How do you cover a greasy patch of protein without stranding the charges beside it? This site on bacterial phosphomethylpyrimidine kinase type-2 mixes leucines and isoleucines with acidic residues along a helix, next to strands and loops that offer hydroxyls, a tryptophan and an arginine. Burying carbon is usually rewarding, but polar groups that lose their water need new partners.

The target sequence is: MAHIALTISGSDSGGGAGIQADLKSMSALGVYGASVITAVTAQNTRAVTAVHSIPLDVIEAQIEAVLSDLDVRAMPSWRPMRWAHCGRS

The binder, a 116-residue nanobody, starts as: EVQLQASGGGLVQAGGSLRLSCAASRSIREMLYFGWYRQAPGKQRELVASILGISLTSYPDSVKGRFAISRDNAENTVYLQMNSLKPEDTAVYYCNTEDNLGEEFWGQGTQVTVSS

Computed backbone of the complex, before any changes:
């Protein structure tokens, strides 16, 4: 059974960061990737030229849509534990 | 840029309760994430509560069921309700936030001391 992971991040039109980078990494590892978009950026490798923030109620609605249908086994809960991980290297 | 101020710490007996406040210098309506962390002397800072979006909360096992994080957009404040306090909860408590682009902002700490 393929594992399902969720990325919660901004959208990078250039494809090298944000949910785009995360989804590409998940696919490369054979993980089914789902996403929650927190901002839309007009972005390439050189610059971010525009940003549209996503309202929190829409961010929450995306989370609910994903979690109500998909058995997510990996999500950024480790992101809240990020400090502890940084201190272990 | 946002400035955070943690308050509400103090001395409390074991089994008691405290509510910490994290007041923001501007609207928190667009802040994606808030976290509460604690650090005891000689130890690494550890996460004790987080809220992602409006209502997605998370807690480590050491405090789950005893601590509750909440946010109040009207007051530009995030709270940590701490119940059934234990001496091992003694630490300086900090709050932080991330905006929807992932930029982090940290507040100054507030001391919590739990006596046996």
């Amino acid at each position: 059974m393929a594992h399902i992971a969720l990325t919660i991040s901004g959208s990078d039109s250039g494809g090298g960061a944000g949910i785009q980078a995360d989804l590409k990494s998940m696919s490369a590892l054979g993980v089914y990737g789902a996403s929650v978009i927190t901002a839309v950026t007009a972005q390439n490798t050189r610059a971010v030229t525009a940003v549209h923030s996503i309202p929190l109620d829409v961010i929450e609605a995306q989370i609910e849509a994903v979690l109500s249908d998909l058995d997510v086994r990996a999500m950024p809960s480790w992101r809240p534990m990020r400090w502890a991980h940084c201190g272990r290297s | 840029e946002v400035q955070l101020q943690a308050s509400g710490g103090g001395l409390v007996q074991a089994g008691g309760s405290l509510r910490l406040s994290c007041a923001a210098s501007r609207s928190i309506r667009e802040m994606l994430y808030f976290g509460w962390y604690r650090q005891a002397p000689g130890k690494q800072r550890e996460l004790v509560a987080s809220i992602l979006g409006i209502s997605l909360t998370s807690y480590p096992d050491s405090v789950k069921g005893r601590f509750a994080i909440s946010r109040d957009n009207a007051e530009n404040t995030v709270y940590l309700q701490m119940n059934s306090l234990k001496p091992e909860d003694t630490a300086v408590y900090y709050c932080n936030t991330e905006d929807n682009l992932g930029e982090e902002f940290w507040g100054q700490g507030t001391q919590v001391t739990v006596s046996s």

Every structure and binding outcome here is computed, not measured. Residues are numbered sequentially along each chain, without an antibody numbering scheme. Each trial mutates the best design so far, the incumbent, and is judged against it. The first incumbent is the starting design, which the model cannot place reliably on the target.

Trial 1. What do p.Leu32Asn and p.Ser55Ala together do to binding?

Prediction: Decline. The binder trades a hydrophobic side chain for an amide in CDR1 and loses a hydroxyl in CDR2. Neither version docks convincingly, so no contacts explain the drop, and neither mutation can be singled out. Both are discarded.

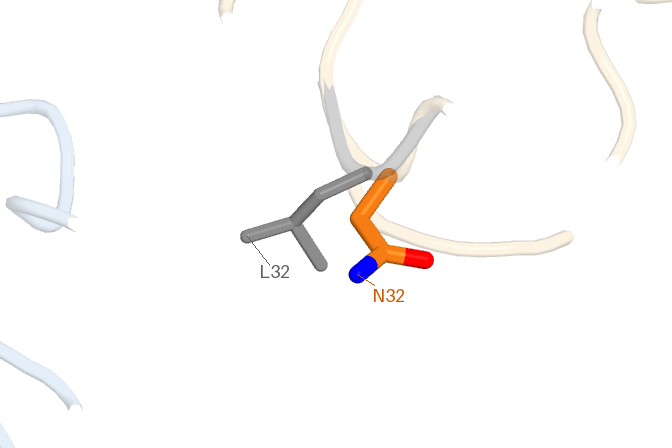
p.Leu32Asn, with the old binder laid onto the new pose and no target residue near enough to draw; close-ups show old side chains in gray, new ones in orange and target residues in blue. In every panel, a dashed line is a polar contact in that particular model; the description keeps to bonds found in a majority of the models.

Trial 2. What does p.Gly53Leu mean for complex formation?

Prediction: Complex formation is disfavoured. A flexible CDR2 position with no side chain receives a bulky, branched one. The binder's placement remains uncertain, so the cause is unclear, and glycine stays.

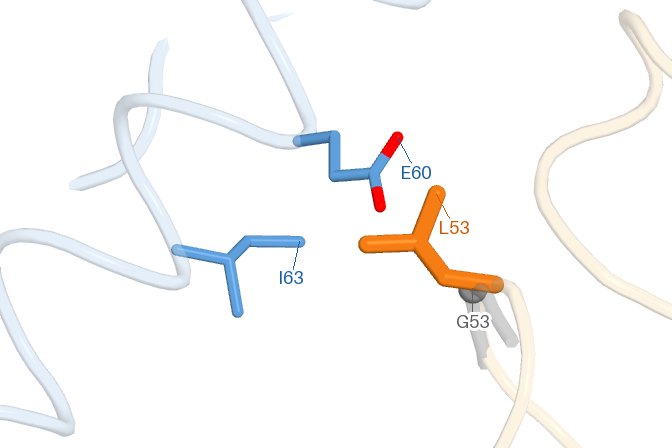
p.Gly53Leu near target Glu60 and Ile63, with the old binder laid onto the new pose.

Trial 3. Is the complex favoured or disfavoured by p.Ile54Lys?

Prediction: Neither. A positive charge in CDR2 might seem to suit an acidic helix, but there is no dependable binding geometry before or after, and so no evidence of a salt bridge. Isoleucine is retained.

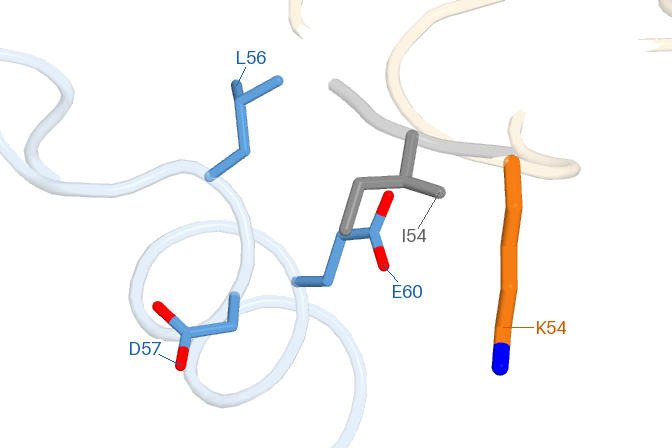
p.Ile54Lys beside target Leu56, Asp57 and Glu60.

Trial 4. Would p.Leu101Phe make the binder better?

Prediction: Probably not; it looks worse. An aromatic ring adds hydrophobic surface to CDR3, yet the binder still finds no settled position that could account for the result. The starting design remains the incumbent.

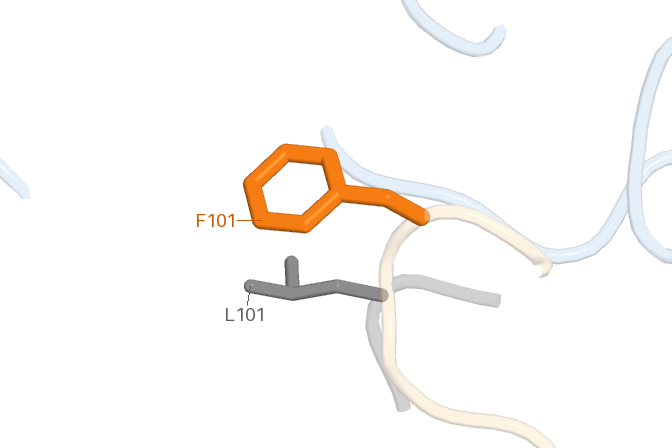
p.Leu101Phe, with the old binder laid onto the new pose and no target residue close enough to show.

Trial 5. Would p.Gly53Ala strengthen the binder's grip?

Prediction: Yes, it strengthens binding. The model now places the binder with confidence, and the new CDR2 methyl rests against Glu60 on the target helix. Alanine restricts the backbone more than glycine does while adding little bulk, so it may steady the loop in a space too tight for leucine. This design becomes the incumbent.

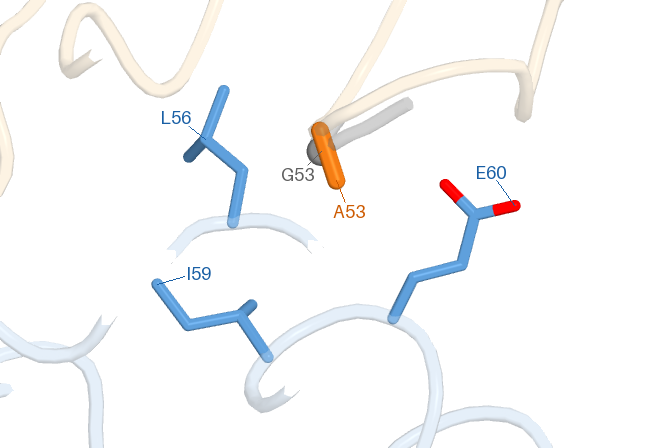
p.Gly53Ala with target Leu56, Ile59 and Glu60.

Trial 6. What does p.Leu101Ile do to affinity?

Prediction: It leaves it about unchanged. In CDR3, the binder's Leu101 lies against Val51 on a target strand, whereas isoleucine only grazes that valine and target Ala39. Binder Tyr33 also loses contact with target Trp78. This part of the interface apparently tolerates some loosening, but nothing is gained and leucine stays.

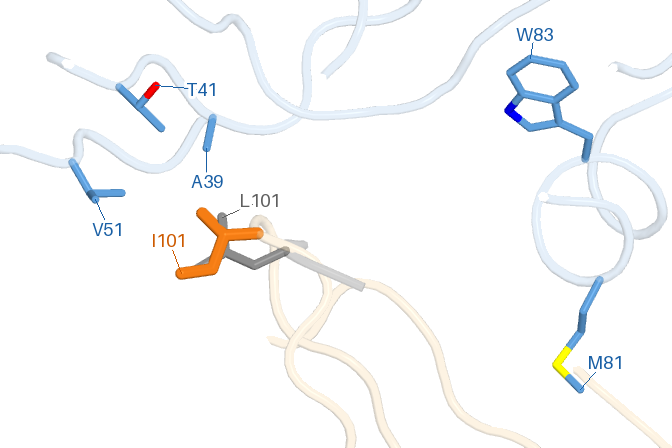
p.Leu101Ile with target Ala39, Thr41, Val51, Met81 and Trp83.

Trial 7. How would you sum up the effect of p.Ala53Val with p.Asn100Trp?

Prediction: A steep decline. The model can no longer dock the binder reliably. In the incumbent, binder Ala53 touches target Glu60, while binder Asn100 in CDR3 sits against target Thr38 and Ser53 and hydrogen bonds to the backbone of target Thr38 and Ile54. Tryptophan is unlikely to reproduce that compact network, and valine may crowd the helix. Either could be responsible, and both are dropped.

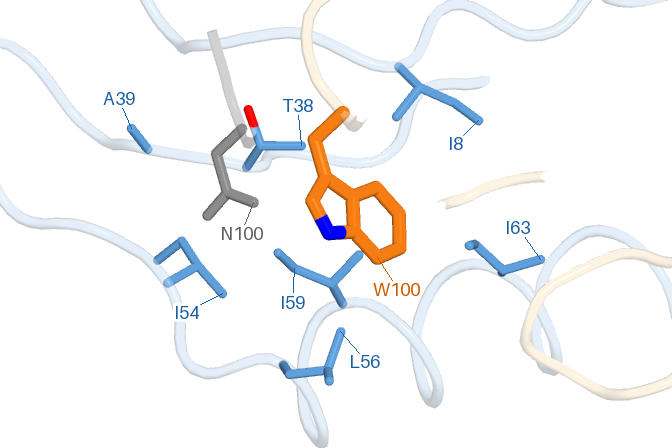
p.Asn100Trp among target residues including Thr38, Ala39 and Ile54.

Trial 8. How does complex formation respond to p.Ile54Ser?

Prediction: It is strongly disfavoured. The binder's Ile54 nestles against target Leu56 and Asp57, and its backbone hydrogen bonds to target Glu60. With serine, the docking becomes uncertain again. Serine has the same backbone atoms, so the likelier cause is the loss of a sizeable side chain holding CDR2 against the helix. The incumbent stands.

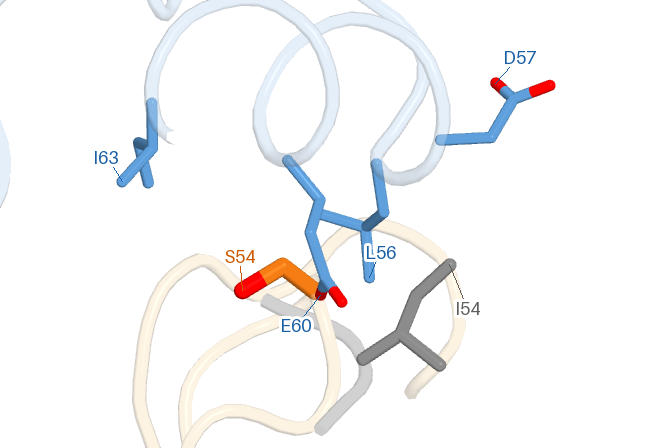
p.Ile54Ser laid onto the earlier design's pose, with target Leu56, Asp57, Glu60 and Ile63.

Trial 9. Does p.Leu56Phe favour or disfavour the complex?

Prediction: It favours it, by a large margin. The binder's Leu56, in CDR2, already meets target Glu60 and Ile63, and phenylalanine keeps both while reaching target Glu64. A broad ring plausibly covers more of the isoleucine and the carbon stems of the glutamates. Elsewhere, target Ser53 gains a contact with binder Glu30 and a hydrogen bond from binder Asn100. Phe56 joins Ala53 in the new incumbent.

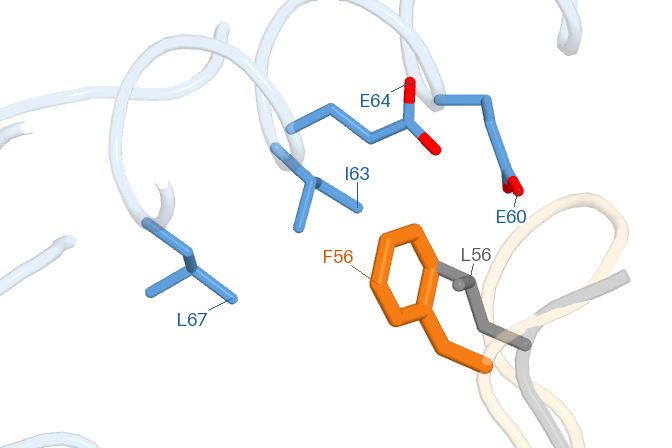
p.Leu56Phe with target Glu60, Ile63, Glu64 and Leu67.

Trial 10. Would p.Met31Tyr give a better binder?

Prediction: Probably not; it looks much worse. Methionine and tyrosine at this CDR1 position both merely brush target Leu56. Neighbouring binder Glu30 loses its contact with target Ser53, which may signal a disturbed loop, but the contacts hardly explain so large a fall. Methionine is kept.

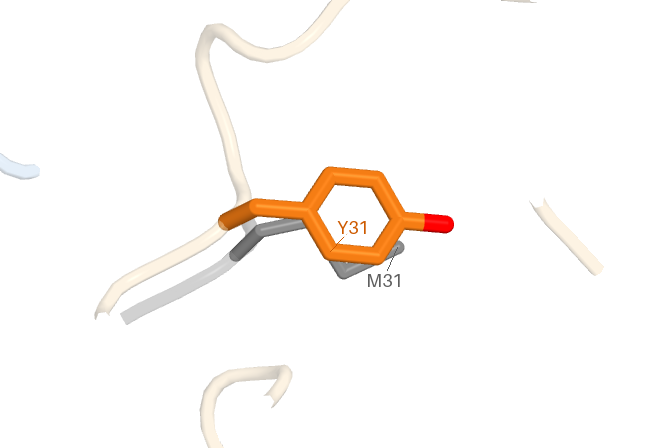
p.Met31Tyr, with no target residue near enough to draw.

Trial 11. Would p.Leu32Ile tighten the binder's hold?

Prediction: No, binding stays roughly where it was. From CDR1, the binder's Leu32 spans target Thr38, Ile59 and Trp78, while isoleucine, which branches nearer the backbone, reaches only Thr38. Binder Asn100 also loses its bonds to the backbone of target Thr38 and Ile54. In exchange it touches target Ala39, and binder Glu30 hydrogen bonds to target Ser53, so gains may offset losses. Leucine stays.

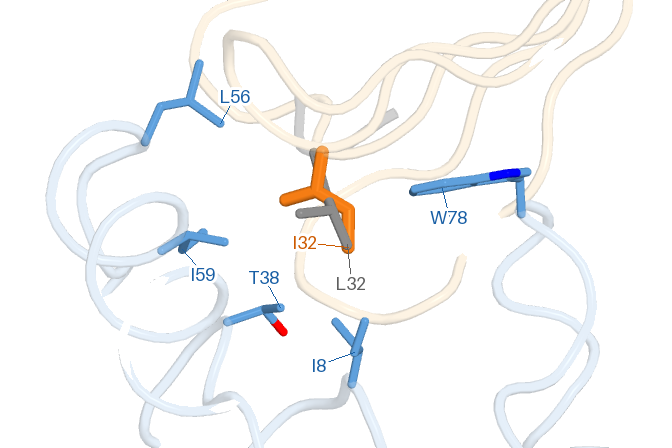
p.Leu32Ile with target Ile8, Thr38, Leu56, Ile59 and Trp78.

Trial 12. What happens to affinity with p.Ile54Tyr and p.Asn100Ser?

Prediction: It falls. Binder Tyr54 keeps isoleucine's contacts with target Leu56, Asp57 and Glu60. Binder Ser100 still bonds to target Thr38 and Ser53, but lacks asparagine's links to the target backbone. Binder Ser55 loses its backbone bond to target Glu60, and binder Glu30 moves from target Ser53 to the backbone of target Leu56. This trial cannot divide the cost between the mutations, and neither is kept.

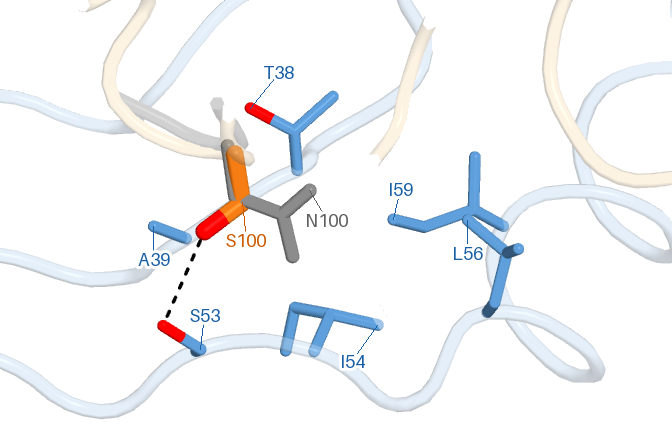
p.Asn100Ser among target residues including Thr38, Ser53 and Ile54.

Trial 13. What verdict describes binding after p.Arg29Met and p.Glu104Gln?

Prediction: Improvement. In CDR1, binder residue 29 only skims target Leu56, whether arginine or methionine. In CDR3, binder Glu104 forms a salt bridge with target Arg79, which glutamine reduces to a glancing contact. The contacts do not explain the gain, although exposed salt bridges are often worth little. The pair enters the incumbent, with neither mutation credited alone.

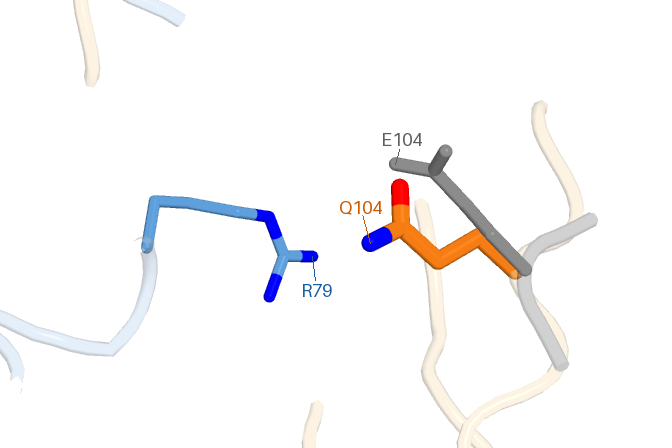
p.Glu104Gln beside target Arg79.

Trial 14. What does p.Ile54Tyr alone do to complex formation?

Prediction: Complex formation is strongly disfavoured. Tyrosine again preserves isoleucine's contacts, but the binder shifts on the target. Binder Ala53 and Phe56 pick up target Leu56 and Leu67, respectively. Meanwhile binder Ser55 loses its backbone bond to target Glu60, binder Glu30 again leaves target Ser53, and binder Asn100 loses its bond to that serine. Since serine at binder position 54 also fared badly, the spot seems to need the right shape as well as bulk. Isoleucine stays.

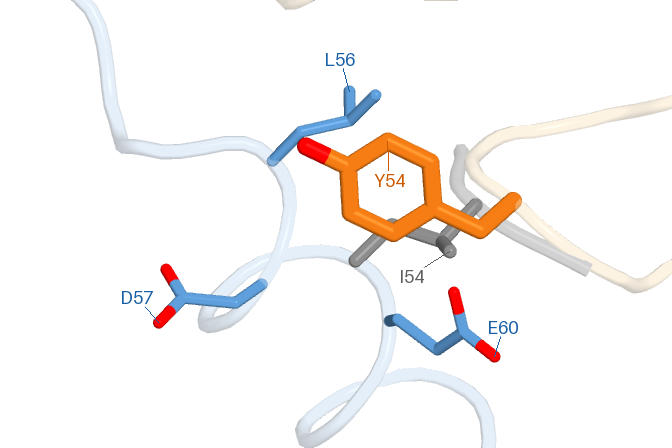
p.Ile54Tyr with target Leu56, Asp57 and Glu60.

Trial 15. Is the complex favoured or disfavoured by p.Leu32Asp with p.Tyr33Gln?

Prediction: Heavily disfavoured. Both original CDR1 residues touch target Trp78, and neither replacement does. Binder Asp32 remains against target Thr38 and Ile59, while binder Gln33 abandons target Arg79 for Met81. The binder shifts and gains some packing elsewhere, but its Glu98 loses a salt bridge to target Arg79 and its Asn100 loses hydrogen bonds to target Thr38. Placing a charge beside isoleucine and removing an aromatic ring could each be costly. Both mutations are rejected.

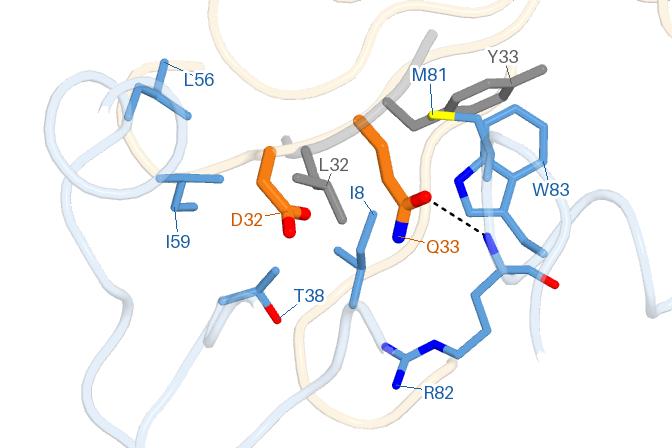
p.Leu32Asp and p.Tyr33Gln among target residues including Thr38, Ile59 and Met81.

Trial 16. Would p.Tyr33Phe improve the binder?

Prediction: Probably not; it looks unchanged. Removing the hydroxyl from this CDR1 ring preserves contact with target Trp78 and gives up contact with target Arg79. The hydroxyl therefore seems to contribute little, and the incumbent keeps its tyrosine.

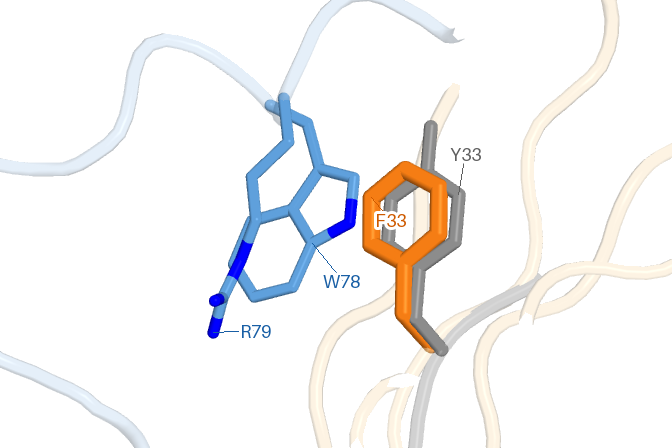
p.Tyr33Phe with target Trp78 and Arg79.

The best design overall comes from trial 13 and carries p.Arg29Met, p.Gly53Ala, p.Leu56Phe and p.Glu104Gln. It has a confidently modelled interface and is predicted to bind far better than the start.

Its sequence is: EVQLQASGGGLVQAGGSLRLSCAASRSIMEMLYFGWYRQAPGKQRELVASILAISFTSYPDSVKGRFAISRDNAENTVYLQMNSLKPEDTAVYYCNTEDNLGEQFWGQGTQVTVSS

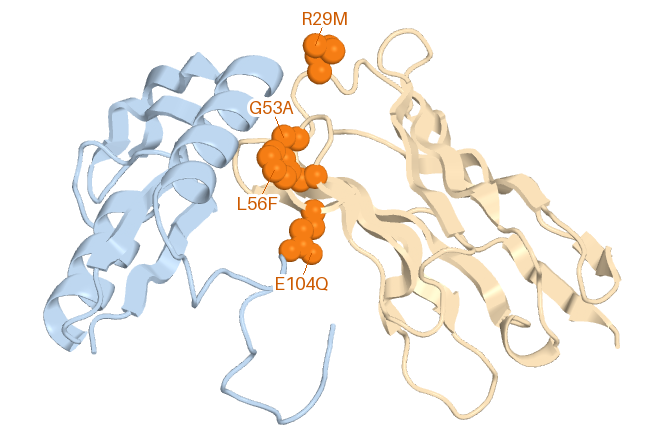
The final complex, with the target in pale blue, the binder in pale orange and side chains that differ from the start as orange spheres.

What does this target want? The predictions favour a CDR2 closely fitted to the target helix: a small alanine at binder position 53, isoleucine at 54 and a phenylalanine at 56 that covers target Glu60, Ile63 and Glu64. Between them, binder Ser55 hydrogen bonds to target Glu60.

Around target Trp78, the favoured designs keep an aliphatic residue at binder position 32 and an aromatic one at 33, with binder Glu98 pairing with target Arg79. In CDR3, they retain the compact, polar Asn100 against target Thr38 and Ser53, and leucine or isoleucine at 101 near target Val51. The salt bridge from binder position 104 appears dispensable, at least alongside Met29.

The predictions argue against leucine at binder position 53, serine or tyrosine at 54, tyrosine at 31, and making 32 and 33 polar together. Extra bulk is favoured at binder position 56, where the helix offers more surface to cover, but none of the other large rings introduced in place of a nonaromatic side chain gives a better predicted binder.